Researcher: The target is a LysR family transcriptional regulator from Pseudomonas viridiflava. Its site is a largely hydrophobic surface of helices and loops, faced by a two-helix minibinder of 64 residues.

Target sequence: MINHPQHKKYFAMRRLNLNHLHTFSLVIAHGSFSAAAERLHLTQPAVSLQVRQLEDQLNLRLIERVGKRLKPTSAGGALLQHISRTAAVVEDTLL

Starting binder: SQEKEDFINAAFSLLDMLNDLIDKLEELLAKTGDSELAKKIRSKIKKAEDAIAALQKFVAELRA

Modeller: All structures and binding changes here come from computational prediction, not measurement.

Researcher: Binder Asp6, in the first helix, rests against target Leu60. Is Asp6→Asn harmful or helpful?

Modeller: Helpful, by a large predicted margin, so this becomes the reference, the best design so far and the basis for further substitutions. Asn6 keeps that contact and hydrogen-bonds to the backbone of target Asn59, plausibly because an amide can donate a hydrogen bond where aspartate cannot. The binder also shifts, bringing its Phe7 onto target Leu79 and its Leu18 and Leu21 onto target Val89.

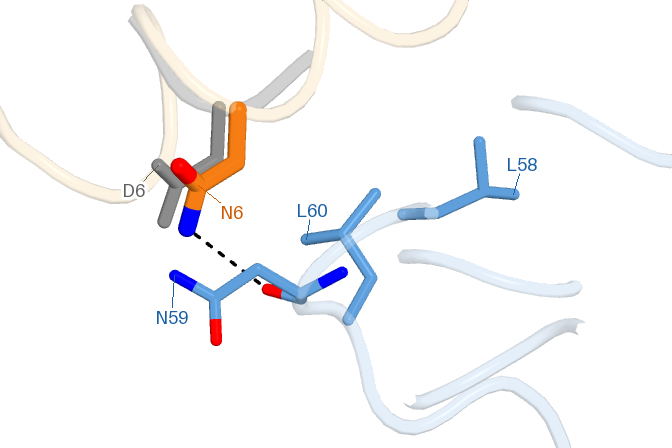
Asp6→Asn beside target Leu58, Asn59 and Leu60, with the old side chain gray, the new one orange and target residues blue. Throughout, dashed lines are the polar contacts of just the one model drawn; a bond that most other predictions lack is treated as absent in the text.

Researcher: Binder Met17 contacts target Leu18, Leu21 and Thr86, while binder Leu28 grazes target Leu94. Is Met17→Phe/Leu28→Met tighter, looser or the same?

Modeller: Much looser, by prediction. No reliable bound arrangement emerges, so contacts cannot explain it. A rigid ring may fit poorly where methionine bends, but either substitution could be responsible.

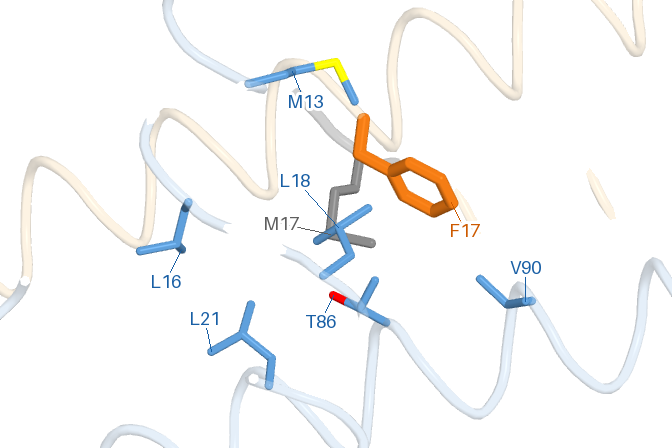
Met17→Phe with target Leu16, Leu18, Leu21 and Thr86.

Researcher: In the second helix, binder Ile41 meets target Leu94, and binder Lys47 brushes target Val89 and Asp92. Can I order Ile41→Phe/Lys47→Val without losing binding?

Modeller: No, expect a steep drop. The binder cannot be placed with confidence. The ring's bulk or valine's weak helix preference might be the cause.

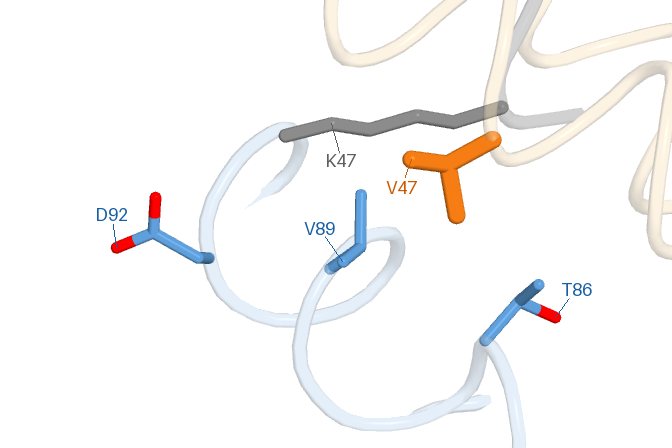
Lys47→Val with target Thr86, Val89 and Asp92.

Researcher: Binder Leu15 has no lasting target contact, while binder Leu21 lies against target Val89 and Val90. Is binding preserved with Leu15→Met/Leu21→His?

Modeller: Preserved and improved in the prediction, making this the reference. His21 keeps both contacts and hydrogen-bonds to the backbone of target Val89, while binder Lys44 trades its own bond there for a salt bridge with target Asp92. Met15 stays unengaged, but this round cannot assign the credit.

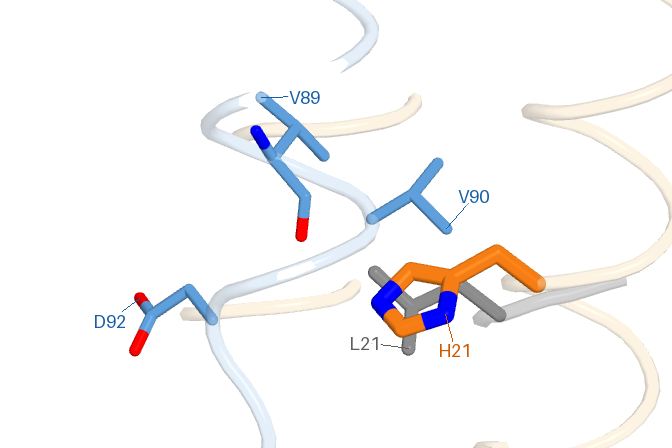
Leu21→His with target Val89, Val90 and Asp92.

Researcher: Binder Glu27 has no regular target partner, and binder Phe58 covers target Leu79 and His82. Does Glu27→Gln/Phe58→Met help or harm?

Modeller: It harms predicted binding. Met58 retains only target His82, binder Phe7 loses target Leu60, and binder Ala10 loses target Leu79. The broad ring may help seat this end of both helices.

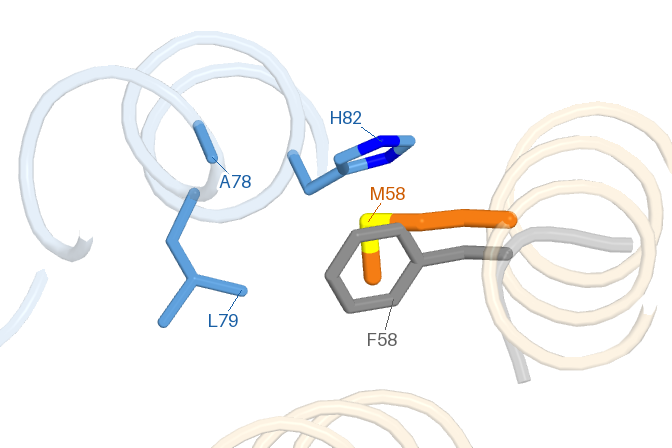
Phe58→Met with target Ala78, Leu79 and His82.

Researcher: Binder Phe7 touches target Leu60, Ala75, Ala78 and Leu79, and binder Ser13 touches target Leu16. Your verdict on Phe7→Ile/Ser13→Gly?

Modeller: Tighter, as modelled, and both enter the reference. Ile7 keeps the same partners except target Ala78, which binder Phe58 picks up. Gly13 only skims target Met13 and Leu16. Smaller residues may let the helices settle better, though neither substitution is isolated.

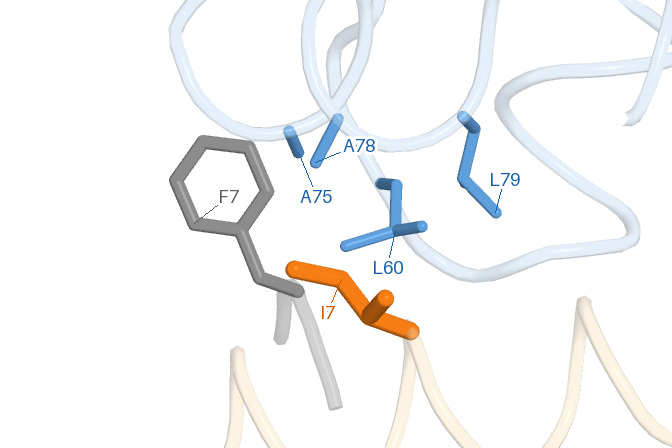
Phe7→Ile with target Leu60, Ala75, Ala78 and Leu79.

Researcher: Binder Ala48 just reaches target Val89, and binder Ala51 sits against target Arg85. Is Ala48→Leu/Ala51→Gly safe to order?

Modeller: No, binding is predicted to drop. Leu48 contacts target Val89 and Thr93, but binder Leu18 and His21 lose their hold on that valine, and Gly51 scarcely reaches the arginine. Despite new contacts elsewhere, leucine may crowd its neighbours, or glycine may loosen the helix.

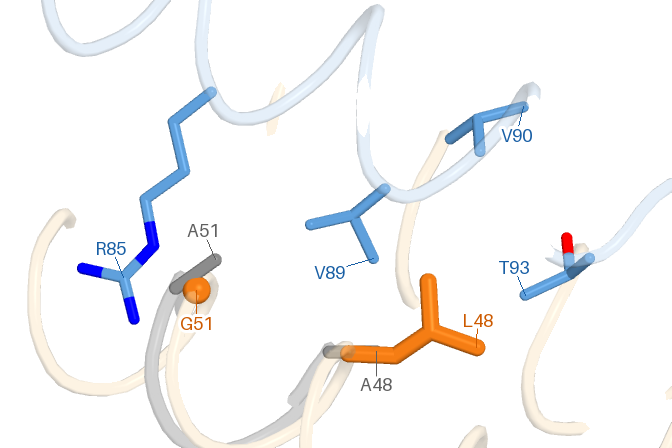
Ala48→Leu/Ala51→Gly with target Arg85, Val89, Val90 and Thr93.

Researcher: Binder Met17 now contacts target Leu16, Leu18, Leu21 and Thr86, and binder Asp50 grazes target Arg85. Does binding survive Met17→Leu/Asp50→Glu?

Modeller: Yes, predicted binding is essentially preserved, and the reference stands. Leu17 meets target Arg15, Leu16 and Thr86, while Glu50 remains peripheral. Another non-aromatic hydrophobic side chain apparently suffices at 17.

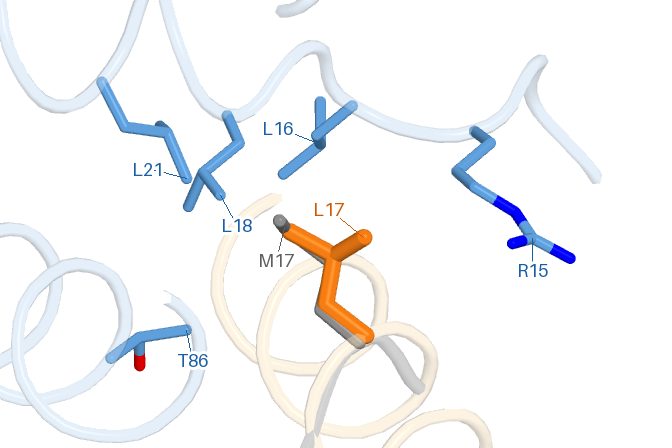
Met17→Leu with target Arg15, Leu16, Leu18, Leu21 and Thr86.

Researcher: Binder Ile7 touches target Leu60, Ala75 and Leu79, while binder Lys40 has no consistent contact. Is Ile7→Met/Lys40→Glu harmful or helpful?

Modeller: Neither; it is computed as roughly neutral. Met7 loses target Leu79 and binder Lys44 loses its hydrogen bond to target Thr93. Binder Glu40 and Glu3 reach target Leu94 and Ala75 respectively, perhaps compensating.

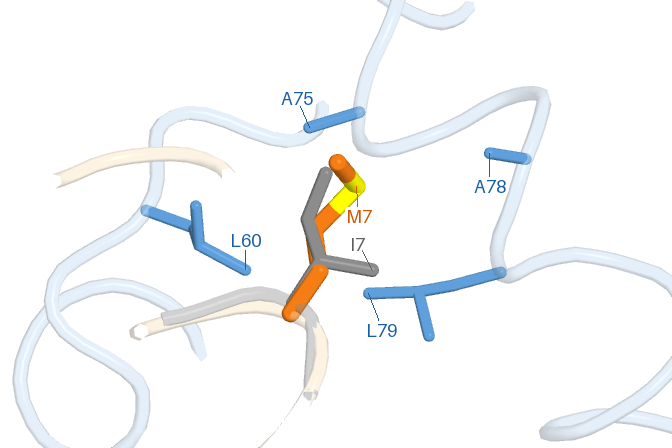
Ile7→Met with target Leu60, Ala75, Ala78 and Leu79.

Researcher: Binder Phe12 makes no persistent target contact. Is Phe12→Leu tighter, looser or the same?

Modeller: The same, by prediction. Leu12 is equally unengaged, which probably explains it.

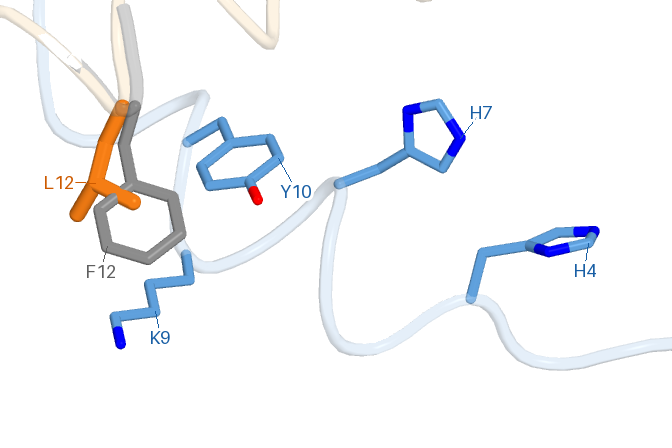
Phe12→Leu with target His4, His7, Lys9 and Tyr10.

Researcher: Can I order Ile7→Leu without worry, given that isoleucine's contacts with target Leu60, Ala75 and Leu79?

Modeller: Yes, binding is expected to hold steady. Leucine keeps those partners, so the exact branching seems unimportant.

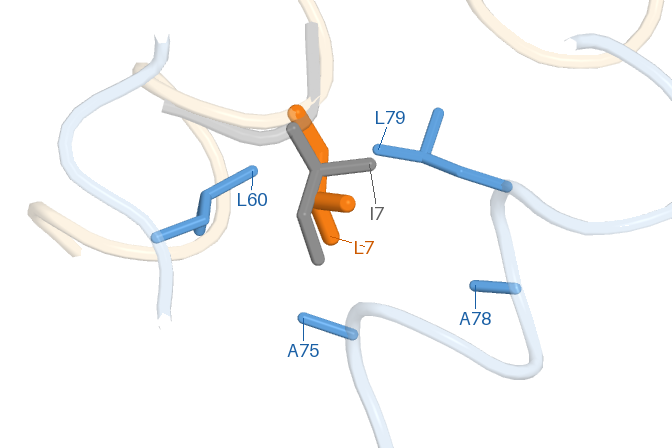
Ile7→Leu with target Leu60, Ala75, Ala78 and Leu79.

Researcher: Binder Leu14 nestles among target Leu16, Leu21, His82, Ile83 and Thr86, and binder Leu55 meets that histidine too. Is binding preserved with Leu14→Phe/Leu55→His?

Modeller: No, predicted binding is greatly reduced. Phe14 adds target Leu79, while binder Ile7 and Ala10 lose it. His55 hydrogen-bonds to target His82 and Thr86. The larger ring at 14 may displace its neighbours, or burying polar His55 may cost more than its bonds repay.

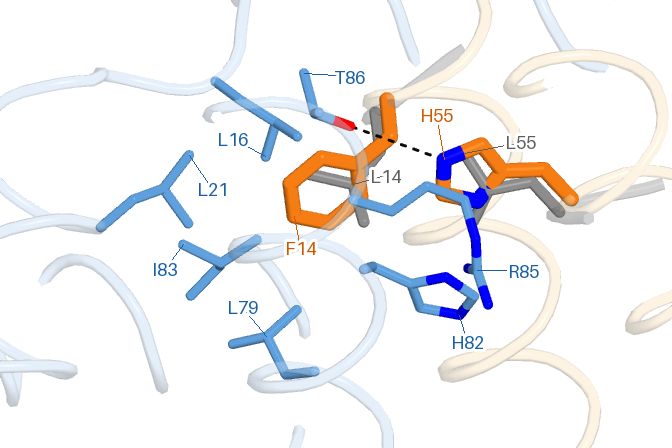
Leu14→Phe/Leu55→His with target Leu16, Leu21, Leu79, His82 and Thr86.

Researcher: Binder Asp50 brushes target Arg85, and binder Leu55 leans on target His82. Does Asp50→Ser/Leu55→Phe help or harm?

Modeller: It harms the modelled complex. Ser50 has no stable contact, and Phe55 keeps the histidine while binder Leu14 loses it. A ring at 55 may disturb that packing, though neither round changes 55 alone.

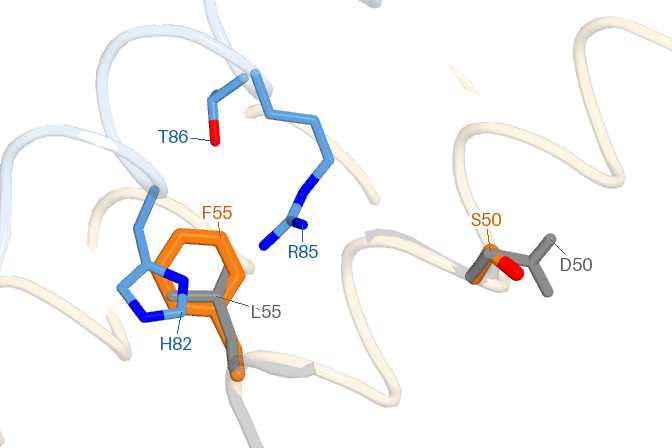
Asp50→Ser/Leu55→Phe with target His82, Arg85 and Thr86.

Researcher: Binder Glu3 skims target Leu60 and Ala75, and binder Phe12 lacks a regular partner. Your verdict on Glu3→Lys/Phe12→Val?

Modeller: The same predicted binding. Lys3 hydrogen-bonds to target Ser74 and rests on target Ala75, while Val12 stays unengaged. Contacts at this edge seem to add little.

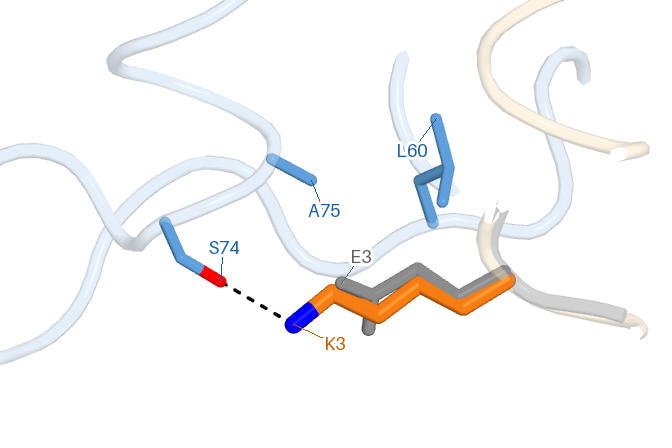
Glu3→Lys with target Leu60, Ser74 and Ala75.

Researcher: Binder His21 contacts target Val89 and Val90, hydrogen-bonding to the former's backbone. Can I safely order His21→Leu?

Modeller: Yes, predicted binding holds. Leu21 touches both valines, and binder Lys44 takes over the backbone bond, releasing target Asp92 and Thr93. The arrangements look interchangeable, so histidine alone is a doubtful explanation for the earlier gain.

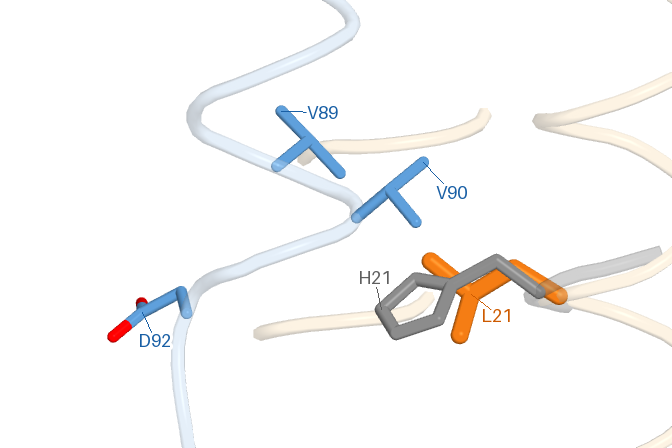
His21→Leu with target Val89, Val90 and Asp92.

Researcher: Binder Glu3 lightly touches target Leu60 and Ala75, while binder Asn19 has no lasting contact. Does Glu3→Leu/Asn19→Ser preserve binding?

Modeller: Essentially yes, as computed. Leu3 grazes the same residues and Ser19 brushes target Lys8 and Tyr10, probably too lightly to matter.

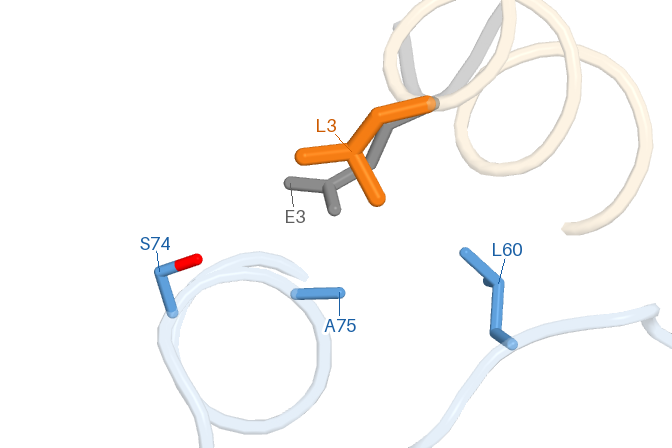
Glu3→Leu with target Leu60, Ser74 and Ala75.

Researcher: Binder Asp20 forms a salt bridge with target Arg15, and binder Ile7 meets target Leu60, Ala75 and Leu79. Is Ile7→Met/Asp20→Tyr harmful or helpful?

Modeller: Neither, in the prediction. Met7 again loses target Leu79, and Tyr20 lies against the arginine, where packing may stand in for charge pairing.

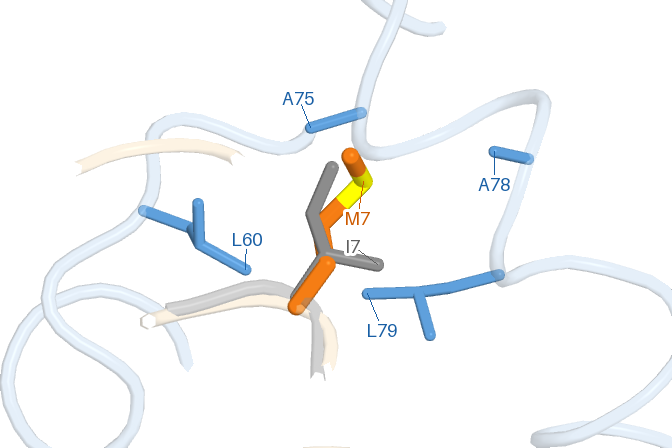
Ile7→Met with target Leu60, Ala75, Ala78 and Leu79.

Researcher: Binder Glu3 just reaches target Leu60 and Ala75, as binder Asn9 does target Met13. Is Glu3→Ser/Asn9→Ser tighter, looser or the same?

Modeller: The same, as modelled. Ser3 skims target Leu60 and Ser9 target Met13, suggesting both positions are marginal. Binder Lys24 approaches the like-charged target Arg15 without evident cost.

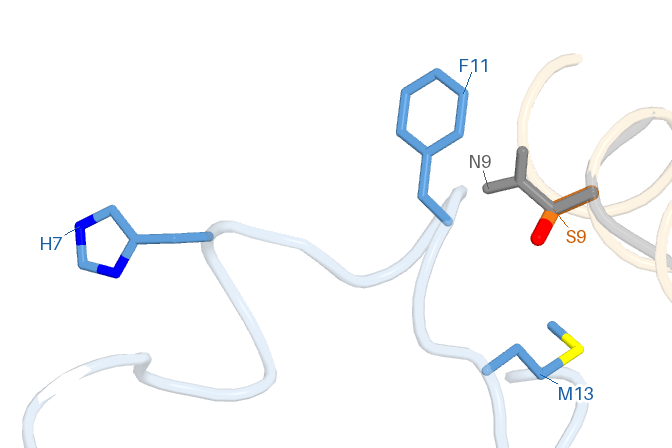
Asn9→Ser with target His7, Phe11 and Met13.

Researcher: With binder Ile7 on target Leu60, Ala75 and Leu79, and binder Lys40 unengaged, can I order Ile7→Gln/Lys40→Glu without losing binding?

Modeller: Yes, binding is expected to stay level. Gln7 keeps target Leu60 and Ala75, Glu40 grazes target Leu95, and binder Lys44 loses its bond to target Thr93. Glutamine's carbon stem may provide enough packing.

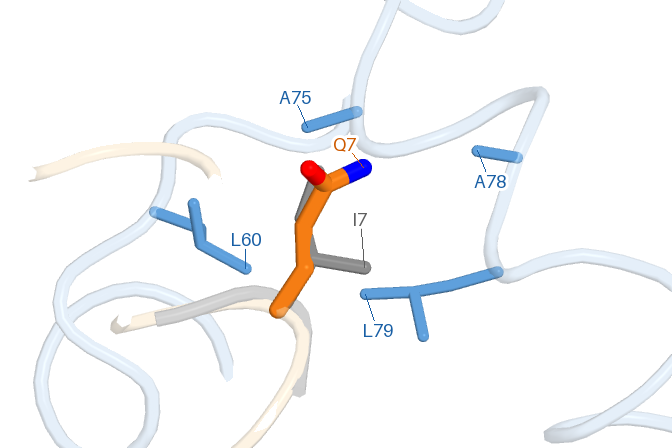
Ile7→Gln with target Leu60, Ala75, Ala78 and Leu79.

Researcher: Which design is best overall?

Modeller: The reference carrying Asp6→Asn/Phe7→Ile/Ser13→Gly/Leu15→Met/Leu21→His, predicted to bind far better than the start, with a confidently modelled interface.

Its sequence: SQEKENIINAAFGLMDMLNDHIDKLEELLAKTGDSELAKKIRSKIKKAEDAIAALQKFVAELRA

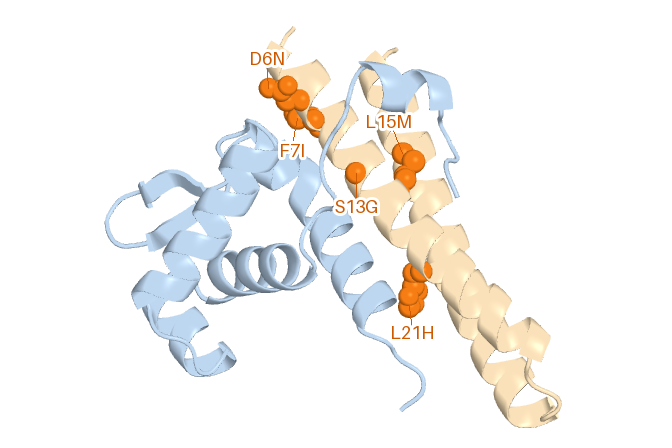
The whole final complex, with the target pale blue, the binder pale orange and side chains that differ from the start as orange spheres.

Researcher: What does this target want from a binder?

Modeller: The predictions favor asparagine over aspartate at binder position 6, against the backbone of target Asn59, the only gain traced to a single substitution. They also favor a closely fitted hydrophobic core: binder Leu14 and Leu55 around target His82, methionine or leucine at 17 by target Leu16 and Thr86, and binder Phe58 over target Leu79.

Binder position 7 accepts isoleucine, leucine, methionine or glutamine, 21 takes histidine or leucine, and 20 takes aspartate or tyrosine. Positions 3 and 12 are permissive.

The warnings come from paired substitutions, so individual blame is uncertain. The predictions favor keeping the ring at 58 and the alanines at 48 and 51, while avoiding aromatic side chains at 14, 17, 41 and 55.